The target is ADP-ribose pyrophosphatase from Bacillota: MERTIESKEIYRGRIINLRVDKVSLENGNTATREIVEHPGAVCIAAVKDDNTLIFVKQYRKAVEDMLLELPAGKLEDGEEPEECARRELMEETGYRADRVNYMFSFYTSPGFANEAMHLFYASGLQPGCDNQDDDEMVEVVEIGMDKALEMAVSGEIMDAKTLVGVLAVASLGMGAEKIRLTGTGRLETKE

The starting design is a 63-residue minibinder: SDLDELLARYERAKQAIAAVDEVLRPNIDPDDPEQLELLERFIEFAGEILDSYREAIEELRAQ

A model of the two together, with the target as the first chain:
Amino acid sequence: MERTIESKEIYRGRIINLRVDKVSLENGNTATREIVEHPGAVCIAAVKDDNTLIFVKQYRKAVEDMLLELPAGKLEDGEEPEECARRELMEETGYRADRVNYMFSFYTSPGFANEAMHLFYASGLQPGCDNQDDDEMVEVVEIGMDKALEMAVSGEIMDAKTLVGVLAVASLGMGAEKIRLTGTGRLETKE
Amino acid sequence: SDLDELLARYERAKQAIAAVDEVLRPNIDPDDPEQLELLERFIEFAGEILDSYREAIEELRAQ
């Protein structure tokens, strides 16, 4: 347990706030903690009826690379996580979902940030026909569950929330089927 | 070699599974039956993946 002695706001941004806390440790010493405040976010494992998972490819300036990710977005003021999940799925991919189910929540980088990520499973996907903003759509990539699982275990998925979401959803959808390796050592479902 | 490649895939699968386990296990609400079911299914699923690798590695070494 660390008690906050004092807290100084360093930056207040559109997405994050940065503060530095001085804390007392249990041994009586003090330390400083650099803390990023984030309003929280959702990510959506959206699965089509043919067992295809919906991804987006996004440029992430912080890592200066294109990443393959589950659709995701920040909570807005007063927005419930399920509302956010439906909104972000539509805005980024153009899909509406008949069913959106909360799975669980986790912190993305608790060593320095309090961003809580709320993972949802979405099914009964329907094409949207409302006013989508072209500036908000990203490149949509649809990948079958077997291929997505292989990408997750092979290290091809670099985004943590996406790795978590893919393996969680695969375990629910594939748990009754035996797993096997192909002749090249790749995973696939066996029936 | 085929064995070297299979061993490398096994290590990567262990790392990916471990990373997700470290997220799932502390964040599952044990009083939520659906979240507990998810954890139980993940543990079983991960075990099947790793067993499949171990079996394939053993079979290849027997050749």

The binder's two helices lie across a largely hydrophobic site formed by the target's Tyr102–Phe106 strand, its helical surface from Leu149 to Ala176, and its Ile179–Leu187 segment. Residues numbered above 100 are the target's, and all others named here are the binder's. All structures and binding outcomes below are computed, and none comes from an experiment. Each variant is made from, and compared with, the best design so far, called the working design.

## Variant 1: L24F/I49P

Leu24 in helix 1 touches Phe104, while Ile49 in helix 2 rests against Ile179 and Leu187. With phenylalanine and proline in their places, the modelled interaction gets much weaker. No reliable complex emerges. Proline probably disrupts helix 2, though neither mutation is tested alone.

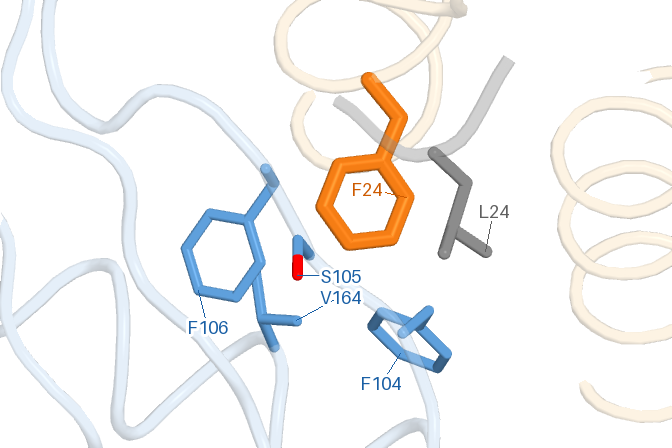
L24F near target Phe104, Phe106 and Val164, with the old side chain gray, the new one orange and target residues blue. Dashes in these pictures mark polar contacts in a single prediction; the discussion ignores those that don't recur across predictions.

## Variant 2: L38F

Leu38 in helix 2 sits among Met103, Phe104, Ala168 and Leu172. Phenylalanine here is expected to hurt badly. The ring keeps the same neighbors, while Asn27 gains contact with Ser105 and Gln35 loses Phe104. These shifts explain little, but a rigid ring may fit this space less well than leucine.

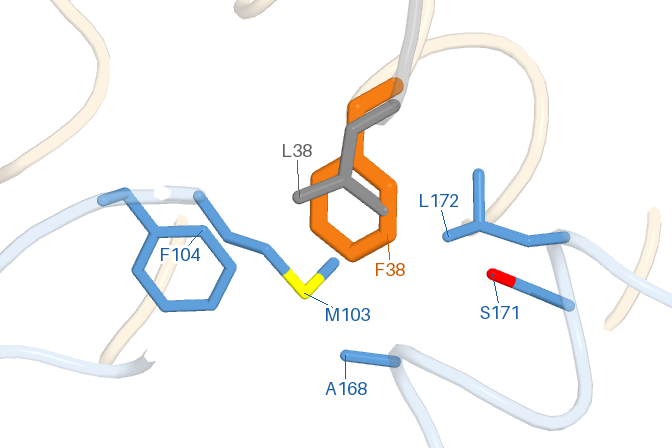
L38F among target Met103, Phe104, Ala168 and Leu172.

## Variant 3: N27H

Asn27, at the end of helix 1, lies against Phe106. Histidine makes the modelled interaction far weaker and leaves the binder's placement uncertain. Its ring may be too bulky where the smaller amide fits.

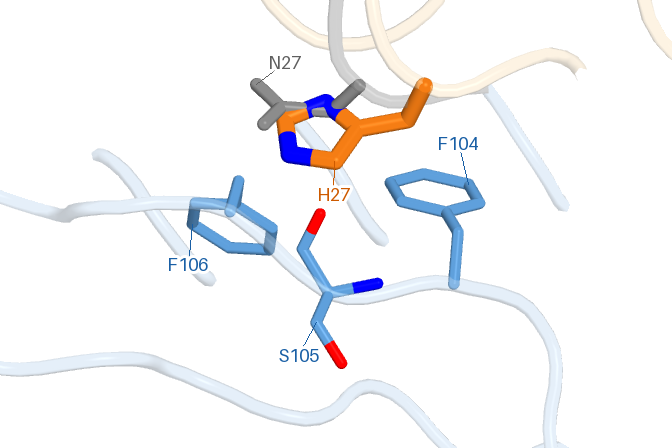
N27H beside target Phe104, Ser105 and Phe106.

## Variant 4: F45W

Phe45 in helix 2 contacts Leu149, Ala170, Ser171, Met174 and Ile179. Predicted binding weakens sharply with tryptophan. The larger ring reaches Leu167 but gives up Ala170 and Ile179, suggesting that it cannot settle where phenylalanine does.

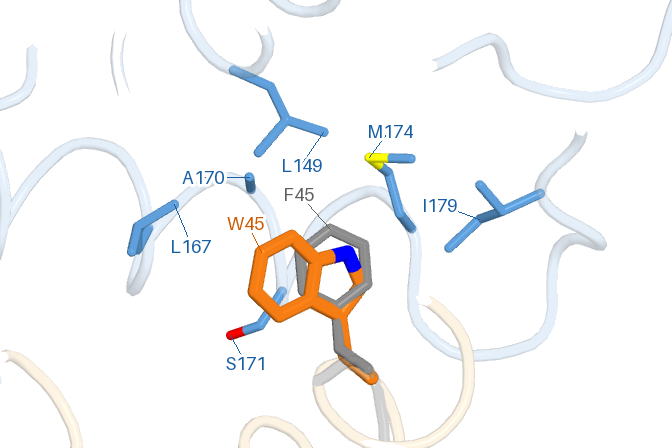
F45W among target Leu149, Leu167, Ala170, Met174 and Ile179.

## Variant 5: L24R/I49L

Arginine replaces Leu24 beside Phe104, and leucine replaces Ile49 beside Ile179 and Leu187. The pair is expected to hurt greatly, and the model finds no convincing binding mode. A charge on a nonpolar surface is a plausible cause, but the altered branching at 49 could also matter.

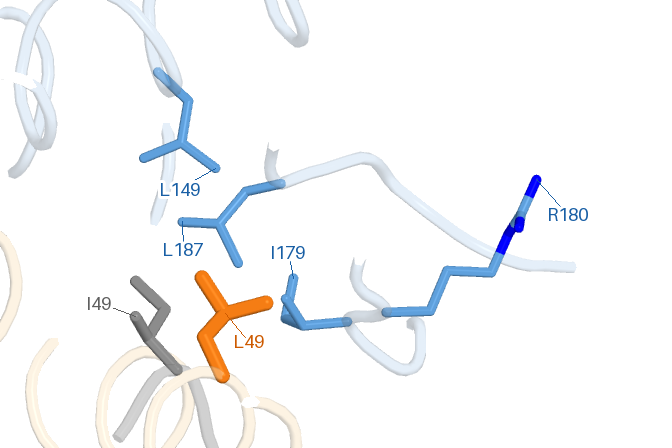
I49L overlaid on the working design's pose, near target Ile179 and Leu187.

## Variant 6: L24Y/I49V

The same positions now take tyrosine, facing Phe104, and valine, facing Ile179 and Leu187. The modelled interaction is much weaker, with no dependable structure. Tyrosine may crowd the strand, or the shorter valine may leave a gap.

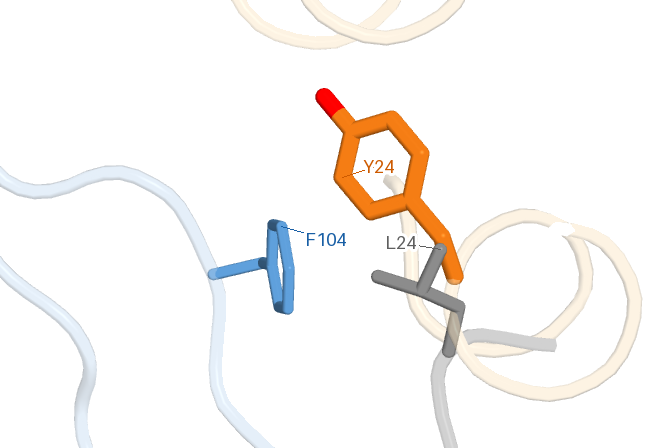
L24Y beside target Phe104.

## Variant 7: V20I/F45Y

Val20 in helix 1 nestles against Leu163, Val164 and Leu167, and Phe45 occupies the patch around Leu149 and Met174. Enlarging both is expected to hurt severely. The new contacts cannot be assigned, but there may be little room for an extra carbon or a buried hydroxyl.

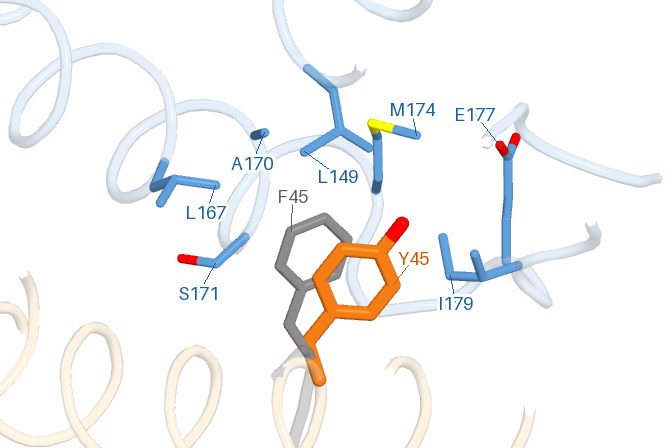
F45Y overlaid on the working design's pose, near target Leu149, Met174 and Ile179.

## Variant 8: F42H/F45Q

Phe42 touches Ser171, as does Phe45 one helical turn along. When both become polar, the modelled interaction gets far weaker and the binder has no clear placement. Lost hydrophobic surface is the likely cause, with each mutation's share unknown.

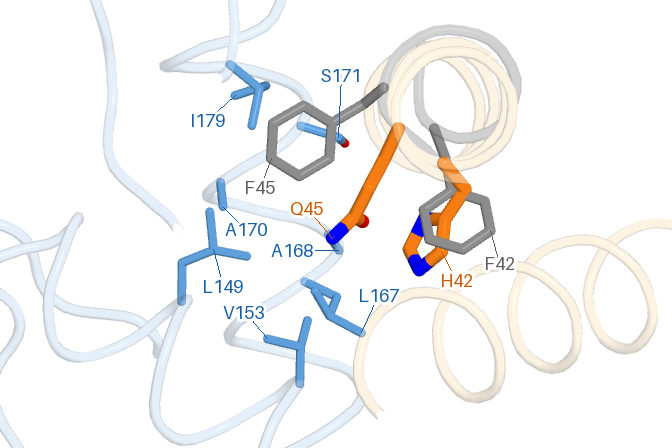
F42H/F45Q overlaid on the working design's pose, near target Leu149, Leu167 and Ser171.

## Variant 9: Y53P

Tyr53 in helix 2 covers Leu181 and Leu187 and hydrogen-bonds to the Gly185 backbone. Proline brings a large drop in predicted binding, leaving no trustworthy complex. It offers neither the aromatic ring nor the hydroxyl, and probably distorts the helix too.

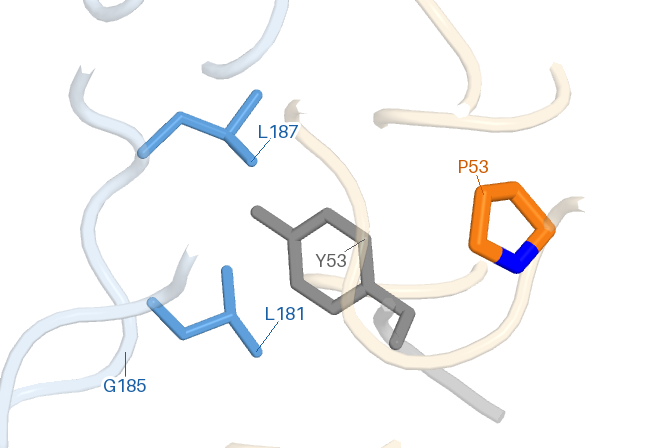
Y53P overlaid on the working design's pose, near target Leu181, Gly185 and Leu187.

## Variant 10: A16Y

Ala16 in helix 1 presses its methyl group against Val153. Tyrosine is expected to hurt considerably. The binder's position becomes uncertain, perhaps because the helices approach too closely here to admit a ring.

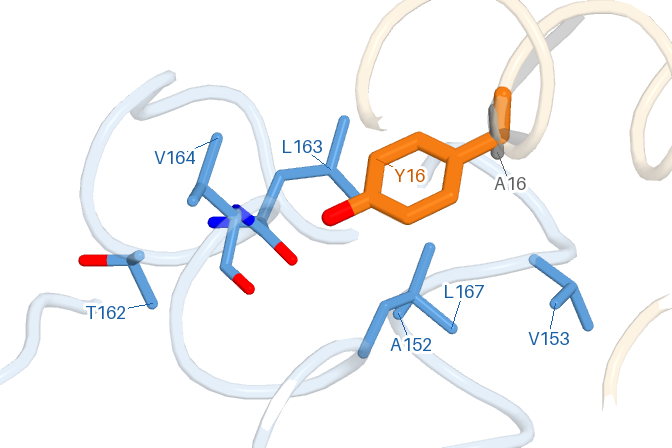
A16Y overlaid on the working design's pose, near target Val153, Leu163 and Leu167.

## Variant 11: V20I

Val20, against Leu163, Val164 and Leu167, now changes alone. The modelled interaction again gets much weaker, without a reliable pose. One extra carbon is enough, which suggests a tight fit and means that variant 7 says little about F45Y.

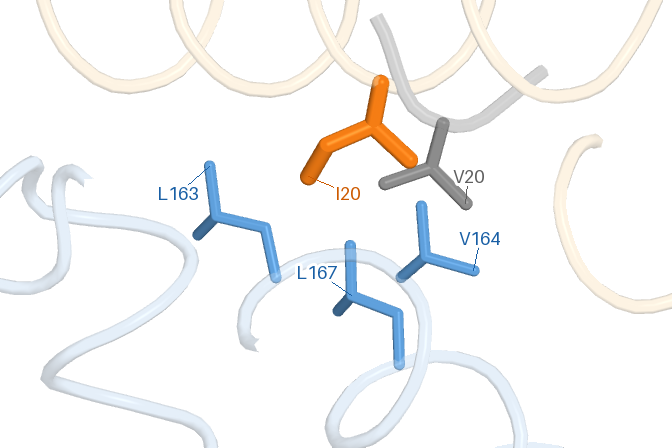
V20I against target Leu163, Val164 and Leu167.

## Variant 12: L24R/A56S

Leu24 contacts Phe104, whereas Ala56 in helix 2 only grazes Leu181. Predicted binding is far weaker for this pair, and no clear interface emerges. L24R, shared with variant 5, is the likelier culprit, although it is never isolated.

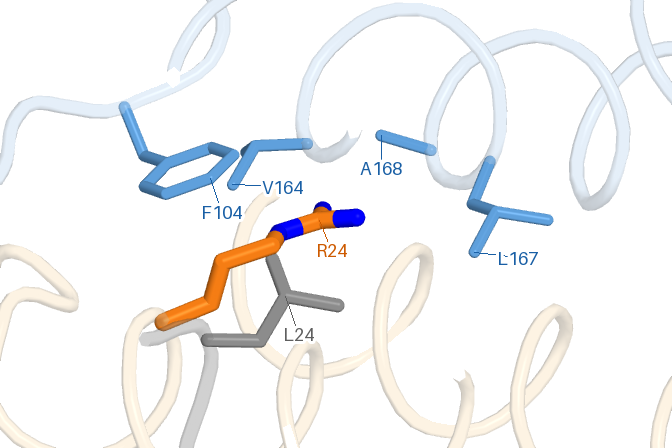
L24R overlaid on the working design's pose, near target Phe104, Val164 and Leu167.

## Variant 13: L6T/Y53R

Leu6 in helix 1 brushes Leu181 and Gly185, both of which Tyr53 engages more fully. Together the mutations are expected to hurt greatly. The pose is unresolved. Arginine may be a poor substitute for the flat ring, and threonine may destabilize helix 1.

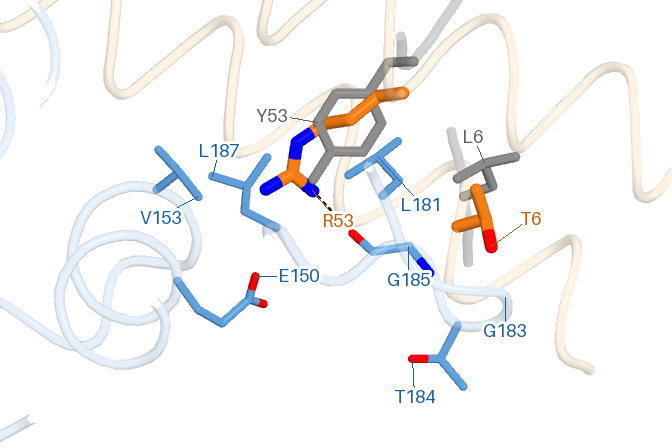
L6T/Y53R near target Leu181, Gly185 and Leu187.

## Variant 14: D2A/A56R

Asp2, at the start of helix 1, has no lasting contact with the target, and Ala56 just reaches Leu181. The modelled interaction gets stronger, and this variant replaces the starting sequence as the working design.

Ala2 still lacks a consistent partner, Arg56 skims Leu181 and Gly183, and Asn27 picks up Ser105. These contacts do not explain the gain, since the Ser105 contact also appears in variant 2. A less negative net charge or altered helix stability might contribute, but neither mutation can be credited alone.

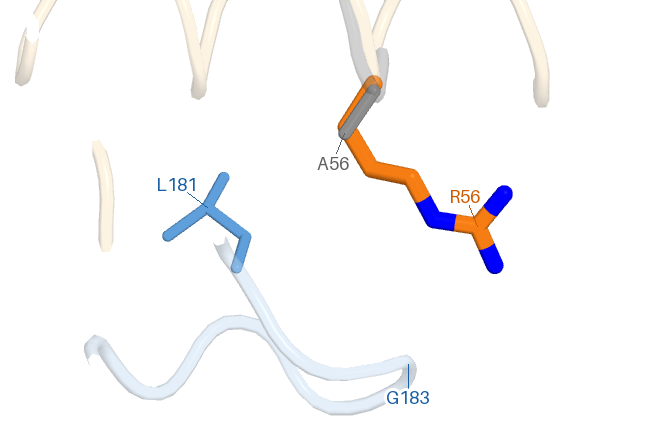
A56R near target Leu181 and Gly183.

## Variant 15: A19Y

Ala19 in helix 1 makes only glancing contact with Leu163. Tyrosine is expected to help, so A19Y joins D2A/A56R in the working design. The ring lies against Ala160 and Val164, while Ala16 gains Leu163 and Glu44 loses a contact with Ala176. Unlike position 16, this position seems to have room for a ring to cover more nonpolar surface.

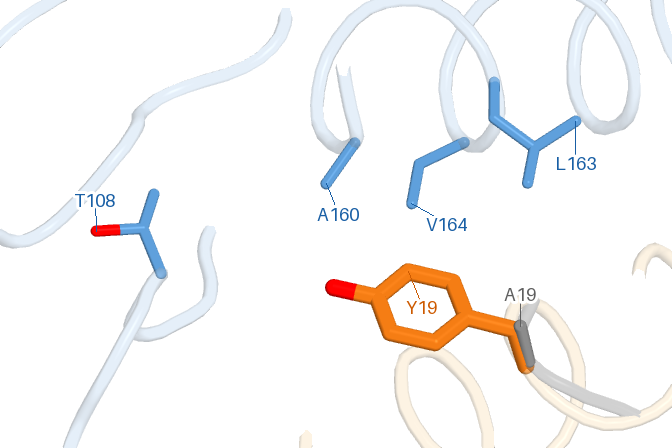
A19Y near target Ala160, Leu163 and Val164.

## Variant 16: L6K/R12N

Leu6 lightly touches Gly185, and Arg12, also in helix 1, leans on Ser154 and hydrogen-bonds to its backbone. The modelled interaction weakens greatly, with no settled binding mode. Asparagine may be too short to keep that bond, though lysine at 6 could also be responsible.

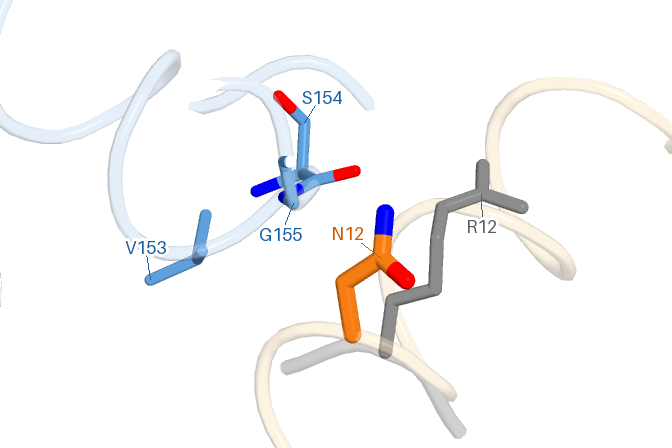
R12N overlaid on the working design's pose, near target Val153, Ser154 and Gly155.

## Variant 17: Y19L

Tyr19 covers Ala160 and Val164. Swapping it for leucine is expected to hurt badly, and the complex is no longer well defined. Because alanine supports a pose here, losing the ring is probably only part of the reason. Leucine's branched shape may itself fit poorly.

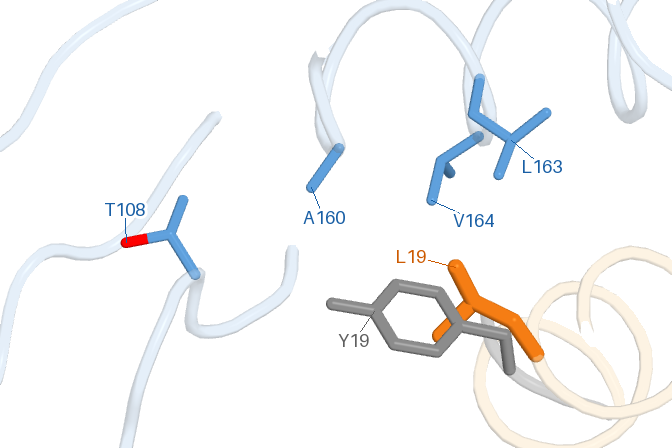
Y19L near target Ala160, Leu163 and Val164.

## Variant 18: Q35M/Y53P

In the working design, Gln35 in helix 2 grazes Tyr102, Met103 and Phe104, while Tyr53 contacts Leu181 and bonds to the Gly185 backbone. Predicted binding becomes much weaker, with no credible placement. Y53P alone does similar damage in variant 9, so Q35M cannot be judged.

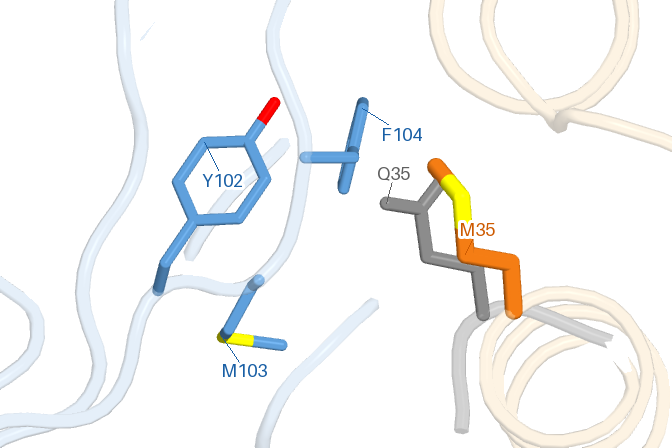
Q35M overlaid on the working design's pose, near target Tyr102, Met103 and Phe104.

## The resulting design

The best design overall is variant 15, which carries D2A/A19Y/A56R: SALDELLARYERAKQAIAYVDEVLRPNIDPDDPEQLELLERFIEFAGEILDSYRERIEELRAQ

It is predicted to bind more strongly than the starting design, and its interface is modelled with confidence.

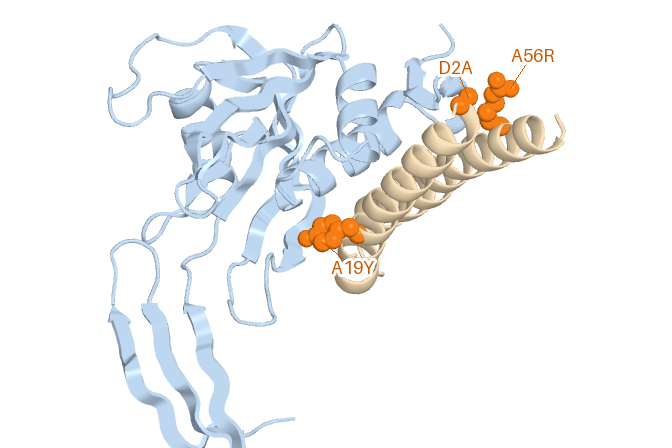
The final complex, with the target pale blue, the binder pale orange and the D2A/A19Y/A56R side chains as orange spheres.

## What this target wants from a binder

The predictions favor a closely fitted hydrophobic face. On binder helix 1, that means small residues at Ala16 and Val20 against the target's Leu163–Leu167 surface, and tyrosine at 19 over Ala160 and Val164. Val23, Leu24 and the compact Asn27 meet the Phe104–Phe106 strand. On helix 2, leucine is preferred to phenylalanine at 38, and phenylalanine to tryptophan at 45, while Ile49 and Tyr53 cover Ile179, Leu181 and Leu187.

Polar contacts border this face. Binder Arg9 forms a salt bridge with target Glu150, and Arg9, Arg12, Arg41 and Tyr53 hydrogen-bond to the target backbone, although no variant isolates these bonds. The peripheral mutations D2A/A56R are favored as a pair.

The predictions argue against extra bulk at 16, 20, 27, 38 and 45, leucine at 19, and proline in helix 2. Arginine at 24 or 53 and polar residues at 42 and 45 also look unfavorable, but only in paired mutations. The one single mutation expected to help puts a ring at the edge of the interface, where a small side chain had hardly reached the target.